Q: The target is an antibiotic biosynthesis monooxygenase from Zymomonas, and the binder is a nanobody.

Target: MTNAIDIVASVQAKEGHEAEVEKIMKAAVPPSRAEAGNVKYDVHKDLQHKGHFVFIERWANNAAIGEHGATPHFQKLVHDLEPISDGLDVVFLECLTEKSLA

Starting design: EVQLVESGGGVVQPGRSLRLSCAASGFDIFYYYMHWVRQAPGKGLEWIGNILPLGIINYNPSLKSLVTISRDDSTNTLYLQMNSLRAEDTAIYYCARSPAHSYLNGIDYWGKGTLVTVSS

Folding the sequences together gives this model.
């Protein structure tokens, strides 16, 4: 069995674009959660840094992540963020402390 | 052992196209930022672009119209397509890797390069 993969994906909004970046990132949540391989997909506001937002995600496997990257809603997210942010910074993680009920 | 092996270089005429390959071993390119960088004779390094996880591609703006970066995860191979080649595109072309972590930025492995010579 392939272990699930966690993703932390960060976006820094350009000055004056904070609300727009938040709106765009929130709009990506429902279609991403609807993907068959998605386990978790949440957007968070950084409480210490203005205009910094973070997706915290879990995917079933690499194939699910690849399918996500190819979706129109992910491509729209990247396109819409490009002019108003510093882009999407992505970290791939393996959970070392998985709960046994998984 | 991490290895990056570039291929596909050679002598080409101006105006032609060329596709370079970078075969990666010892790691899964799926999780890494993969870069193309070139160095023309007597010049410094010039970043061409990269491909990130999830298929995000960034290009040097001065080269964006001339190049296309892609990868094939099933063969662990990175590609650079170059079109409308000019004599100024003569360079050694390097494949490079950097970690996909916000804490560990920067190139940690380079290929040995493949020479492209554009001449009539």
């Amino acid at each position: 069995m392939t272990n699930a993969i966690d993703i932390v994906a960060s976006v820094q909004a350009k000055e004056g674009h904070e609300a727009e970046v938040e709106k765009i990132m929130k709009a990506a949540v429902p279609p991403s959660r609807a993907e068959a391989g998605n386990v978790k997909y949440d957007v968070h506001k950084d409480l210490q840094h203005k205009g910094h937002f973070v997706f915290i995600e879990r995917w079933a496997n690499n194939a699910a992540i690849g399918e996500h990257g190819a979706t129109p809603h992910f491509q729209k997210l990247v396109h819409d963020l490009e002019p108003i942010s510093d882009g999407l910074d992505v970290v791939f993680l393996e959970c070392l402390t998985e709960k046994s009920l998984a | 052992e991490v290895q990056l092996v570039e291929s596909g270089g050679g002598v080409v005429q101006p105006g032609r196209s060329l596709r370079l390959s970078c075969a990666a071993s010892g790691f899964d390119i799926f999780y890494y930022y993969m870069h193309w960088v070139r160095q023309a004779p007597g010049k410094g390094l010039e970043w061409i672009g990269n491909i990130l996880p999830l298929g995000i591609i960034n290009y040097n703006p001065s080269l964006k119209s001339l190049v296309t970066i892609s990868r094939d995860d099933s063969t662990n191979t990175l590609y650079l397509q170059m079109n409308s080649l000019r004599a100024e595109d003569t360079a050694i072309y390097y494949c490079a890797r950097s970690p996909a972590h916000s804490y560990l930025n920067g190139i940690d492995y380079w290929g040995k390069g493949t020479l492209v010579t554009v001449s009539s």

How does the nanobody sit?

A: Numbering each chain sequentially, CDR1 residues Phe30 and Tyr31 lie against target Asn62 and Phe92, while Tyr33 reaches target Asp89. In CDR2, Pro53, Leu54 and Ile56 cover a mostly hydrophobic surface spanning helix and strand. CDR3's His101 meets target Val91. All structures and binding effects here are computed, not measured, and may be mistaken.

Q: Binder Tyr31 touches target Ile5 and Phe92 and hydrogen-bonds to Asn62; binder Ala100 grazes target Val90 and Val91. What are Tyr31 to Asn and Ala100 to Glu likely to do to binding?

A: Likely diminish it greatly. No reliable pose emerges, but losing the ring and adding an acid near target Asp89 could both hurt.

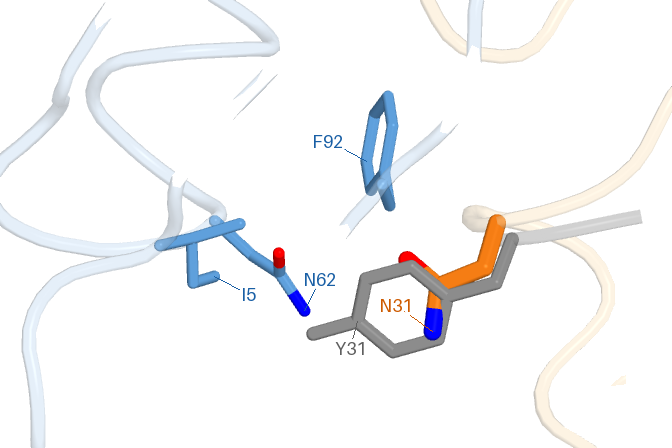
Tyr31 to Asn, old side chain gray and new orange, with target Ile5, Asn62 and Phe92 in blue. Each close-up shows one of several predicted models, with close polar atoms joined by dashes; some don't hold up in repeat predictions, and the text doesn't count them.

Q: Binder Tyr33 hydrogen-bonds to target Asp89. Do Tyr33 to Trp and Tyr31 to Trp, beside target Asn62, weaken the interaction?

A: Yes, the predicted interaction is far weaker. The placement is uncertain; two larger rings may not fit.

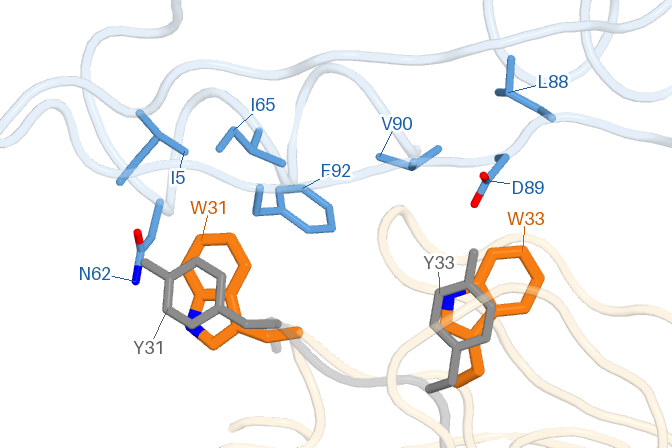
Tyr31 to Trp and Tyr33 to Trp, with target Asn62, Asp89 and Phe92.

Q: Binder Leu54 rests against target Ile65, Gly69, Phe74 and Val90. Is binding impaired by Leu54 to Gln?

A: Yes, predicted binding is impaired. There is no dependable structure, but a polar amide probably suits this greasy patch poorly.

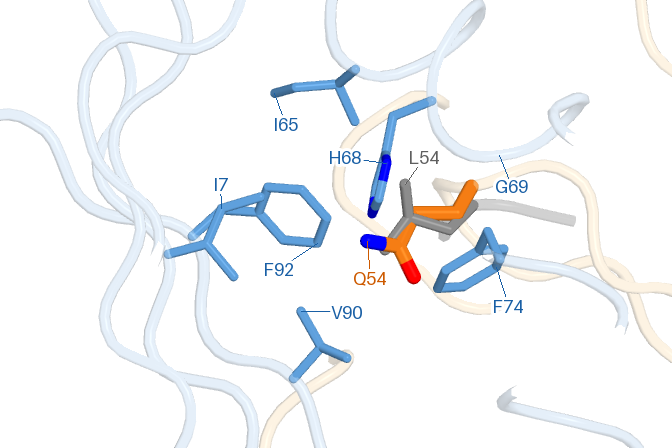
Leu54 to Gln, with target Ile65, Gly69, Phe74 and Val90.

Q: At those same Asn62 and Phe74 patches of the target, can you tell me whether Tyr31 to Ile with Leu54 to Trp improves or worsens binding?

A: Likely worsens it. The new contacts are unresolved, but both replacements are hydrophobic, suggesting that shape matters too.

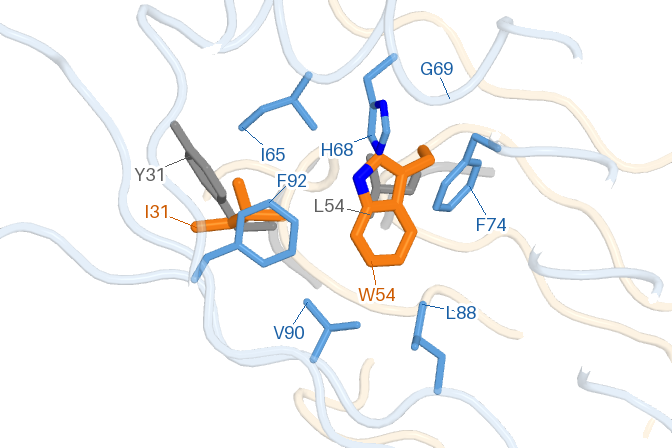
Leu54 to Trp and Tyr31 to Ile, with target Ile65, Phe74 and Phe92.

Q: Binder Pro53 leans on target Phe92. What's Pro53 to Met likely to do to binding?

A: Likely nothing. Methionine keeps that contact and reaches target Ile65 without evident benefit. The starting design remains the incumbent, the best so far and the base for the next variant.

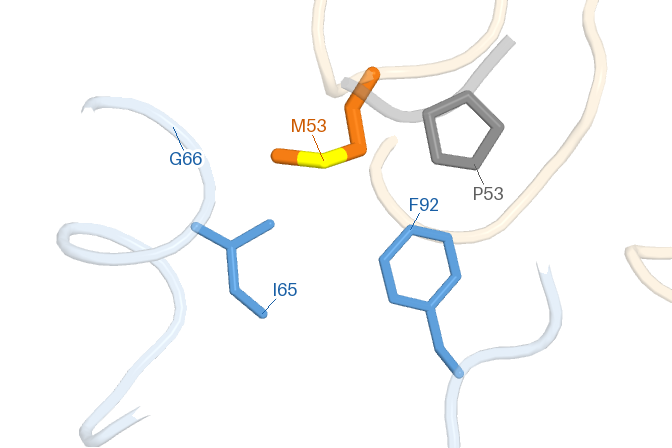
Pro53 to Met, with target Ile65, Gly66 and Phe92.

Q: Binder Phe30 covers target Asn62, Ile65 and Phe92, and binder Ile56 meets target Phe74, Val78 and Leu88. Do Phe30 to Leu and Ile56 to Tyr weaken the interaction?

A: Yes, they are expected to weaken it. Without a trustworthy pose, lost coverage at 30 and crowding at 56 are only possibilities.

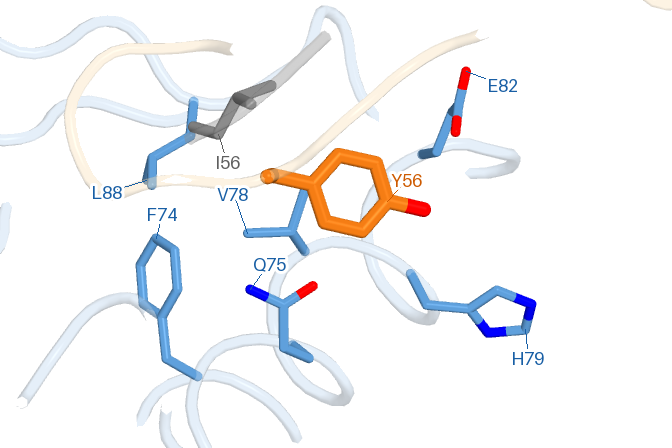
Ile56 to Tyr, with target Phe74, Val78 and Leu88.

Q: Binder Pro99 has no lasting contact, and Ala100 only brushes target Val90 and Val91. Is binding impaired by Pro99 to Ala with Ala100 to Arg?

A: Not at all; predicted binding is enhanced, and this variant becomes the incumbent. Arg100 forms a salt bridge with target Asp89, although binder His101 leaves target Val91. The charge pairing plausibly helps, but so might removing proline's backbone constraint.

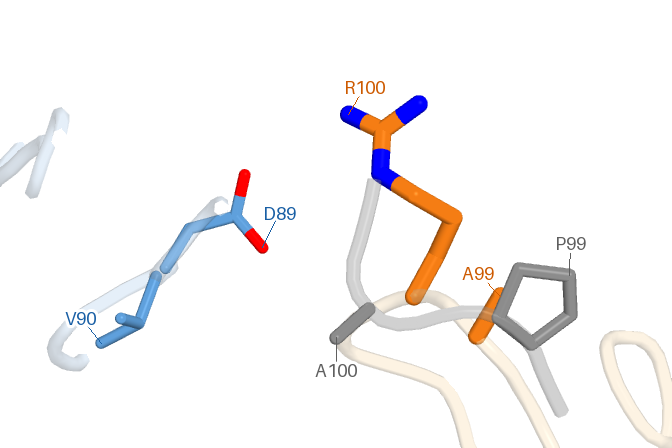
Ala100 to Arg and Pro99 to Ala, with target Asp89 and Val90.

Q: Binder Phe30 now touches target Asn62 and Ile65, and Leu54 touches target Ile65, Gly69 and Phe74. Does Phe30 to Trp with Leu54 to Val improve or worsen binding?

A: Worsens it sharply, by prediction. The geometry is unsettled; tryptophan may be too bulky, or valine too short.

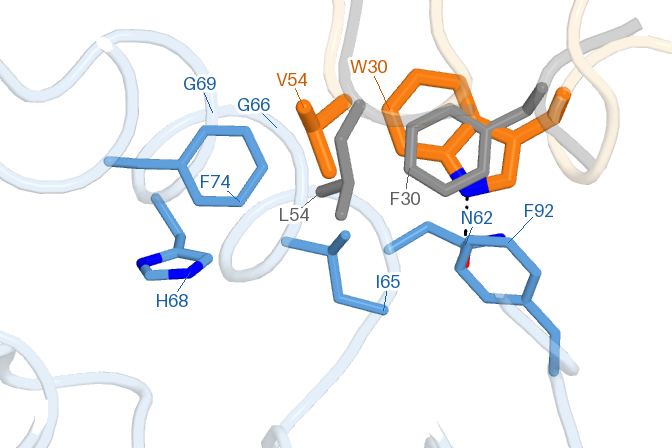
Leu54 to Val and Phe30 to Trp, with target Asn62, Ile65 and Phe74.

Q: With binder Leu54 on that patch and Arg100 paired with target Asp89, what are Leu54 to Ser and Arg100 to His likely to do?

A: Likely diminish binding greatly. No convincing arrangement appears, but the pair presumably sacrifices both hydrophobic contact and a dependable positive charge.

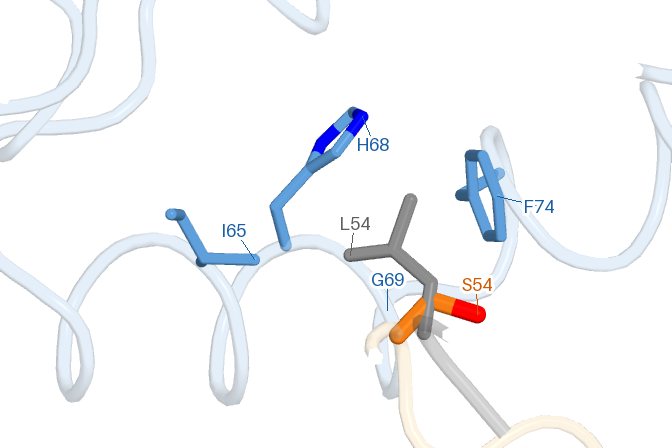
Leu54 to Ser, with target Ile65, His68, Gly69 and Phe74.

Q: Binder Pro53 still sits against target Phe92. Does Pro53 to Ser weaken the interaction?

A: No, the modelled interaction tightens, and serine joins the incumbent. It only skims target Phe92, but binder Leu52 now contacts target Val90 and Phe92, and Tyr33 hydrogen-bonds to target Leu88's backbone. Binder Ile56 loses target Val78. A small, flexible residue may let its neighbours settle in a way methionine does not.

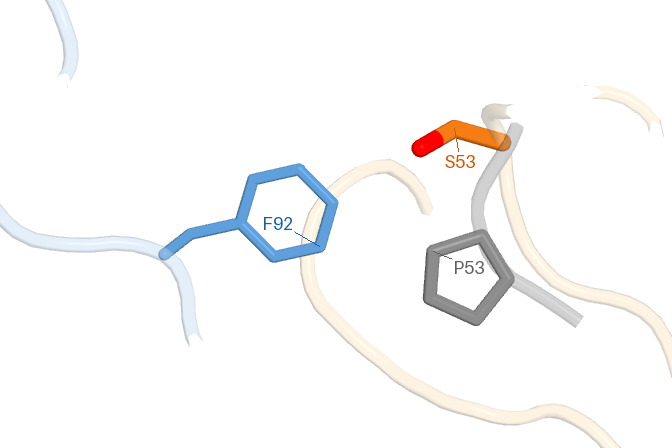
Pro53 to Ser, with target Phe92.

Q: Binder Arg100 pairs with target Asp89 and now lies along target Val91. Is binding impaired by Arg100 to Lys?

A: Yes, it's predicted to be impaired. Lysine hardly reaches Asp89, losing the salt bridge and the Val91 contact. Charge alone seems insufficient; arginine's reach and broad hydrogen-bonding tip probably matter.

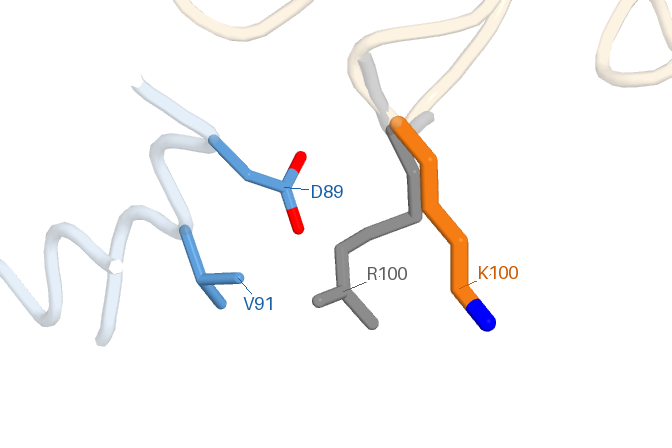
Arg100 to Lys, with target Asp89 and Val91.

Q: Binder Ser53 and Ala99 lightly touch target Phe92 and Val90, respectively. Can you tell me whether Ser53 to Asn with Ala99 to Tyr improves or worsens binding?

A: Likely worsens it considerably. Asn53 presses against target Phe92 and Tyr99 against target Val91, but binder His101 loses a hydrogen bond to target Asp86's backbone. The added bulk may displace the loops.

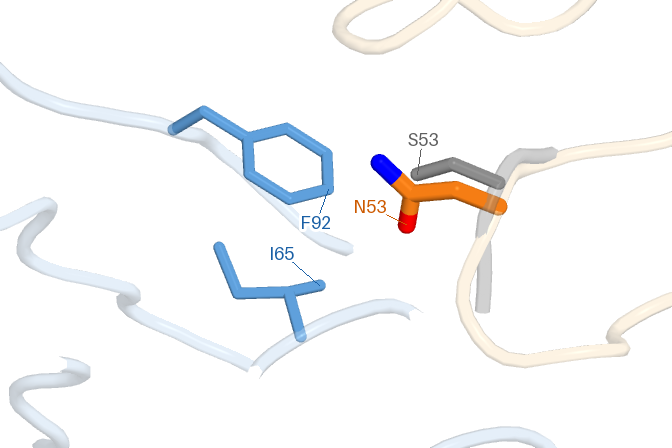
Ser53 to Asn, with target Ile65 and Phe92.

Q: Binder Leu54 now contacts target Ile65, Phe74 and Val90, while binder Asn58 has no consistent partner. What are Leu54 to Ile and Asn58 to Tyr likely to do to binding?

A: Likely enhance it, so both enter the incumbent. Ile54 fits against target Ile65, His68 and Phe74. Tyr58 lies on target Glu82 and hydrogen-bonds to target Leu88's backbone. Binder Gly55's backbone also bonds to target Gln75, and His101 gains target Gly87 and Leu88. The wider footprint may explain the gain, though neither mutation is tested alone.

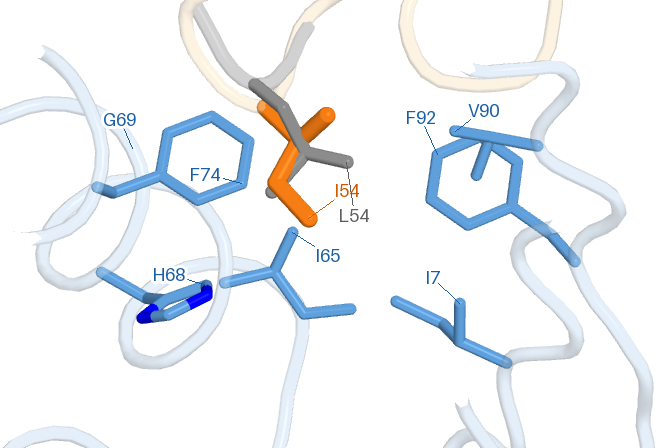
Leu54 to Ile, with target Ile65, His68 and Phe74.

Q: Binder Tyr33 now hydrogen-bonds to the backbone of target Leu88 and Val90. Does Tyr33 to Leu weaken the interaction?

A: Yes, the computed interaction is much weaker. Leucine finds no stable contact. Binder Tyr58 and His101 also lose their bonds to target Leu88 and Asp86, respectively, suggesting that Tyr33's hydroxyl anchors a wider network.

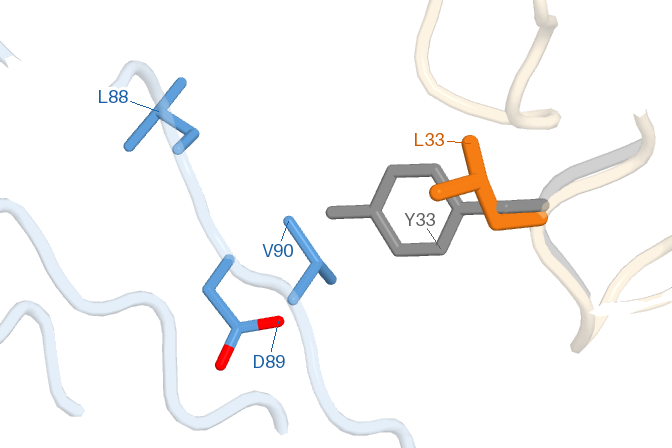
Tyr33 to Leu, with target Leu88, Asp89 and Val90.

Q: Binder Tyr31 bonds to target Asn62 and touches Phe92; binder Arg100 holds target Asp89 and Val91. Is binding impaired by Tyr31 to Phe with Arg100 to Trp?

A: Yes, severely so in the prediction. Phe31 contacts target Ile5, Asn62 and Phe92, and Trp100 keeps target Val91, but the hydrogen bond and salt bridge vanish. Packing apparently cannot replace both.

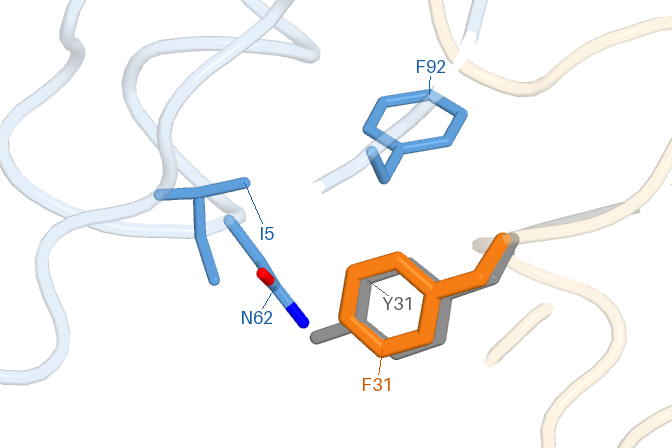
Tyr31 to Phe, with target Ile5, Asn62 and Phe92.

Q: With binder Phe30 on target Asn62 and Ile65, and Arg100 on target Asp89 and Val91, does Phe30 to Val with Arg100 to His improve or worsen binding?

A: It's expected to worsen it greatly. Val30 merely grazes target Asn62 and Phe92, while His100 meets target Asp89 with a hydrogen bond instead of a salt bridge. Binder Ile54 shifts from target His68 to Val90 and Phe92. Both replacements may be too short.

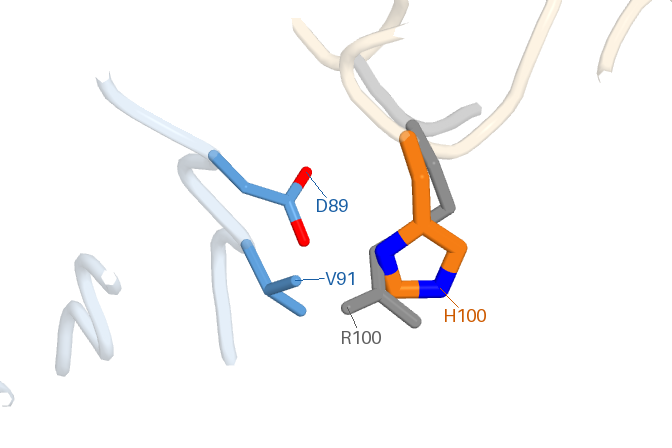
Arg100 to His, with target Asp89 and Val91.

Q: Binder Ile56 nestles against target Phe74 and Leu88. What's Ile56 to Pro likely to do to binding?

A: Likely diminish it. Proline touches target Val78 instead. Despite extra packing by binder Phe30 and Ile54, Gly55 loses its bond to target Gln75 and Tyr58 leaves target Glu82, perhaps because proline reshapes the loop.

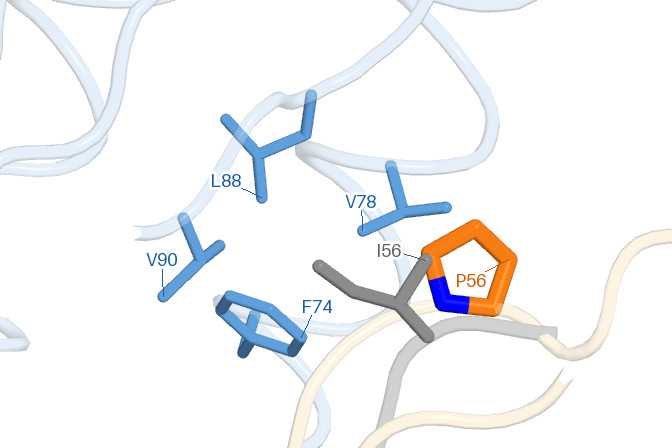
Ile56 to Pro, with target Phe74, Val78 and Leu88.

Q: Which variant is best overall?

A: The incumbent, carrying Pro53 to Ser, Leu54 to Ile, Asn58 to Tyr, Pro99 to Ala and Ala100 to Arg. It is predicted to bind far better than the start, with a confidently modelled interface.

Final design: EVQLVESGGGVVQPGRSLRLSCAASGFDIFYYYMHWVRQAPGKGLEWIGNILSIGIIYYNPSLKSLVTISRDDSTNTLYLQMNSLRAEDTAIYYCARSARHSYLNGIDYWGKGTLVTVSS

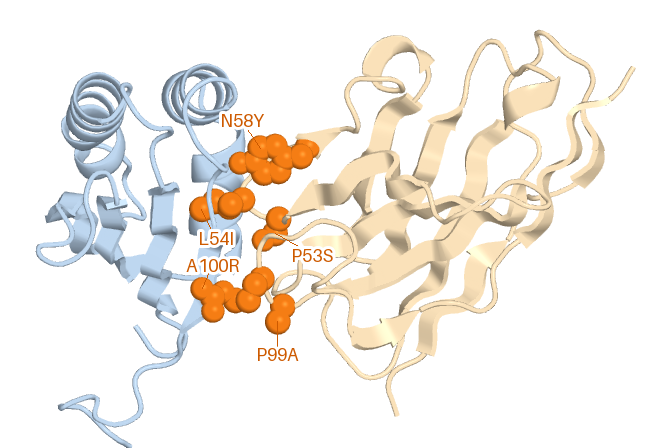
The final complex, target pale blue and binder pale orange, with side chains that differ from the start as orange spheres.

Q: What does this target want from a binder?

A: The predictions favor well-fitted hydrophobic side chains, binder Phe30, Leu52, Ile54 and Ile56, over target Ile65, Phe74, Leu88, Val90 and Phe92, with a small serine at binder position 53. They also favor specific polar partners: Tyr33 for the target backbone at Leu88 and Val90, and Arg100 for target Asp89. Binder Tyr31, Tyr58 and His101 add hydrogen bonds, though their separate contributions are untested.

They disfavor glutamine at binder position 54, proline at 56, leucine at 33 and even lysine at 100. Paired mutations suggest, less firmly, keeping the rings at 30 and 31 unchanged and avoiding bulk at 99.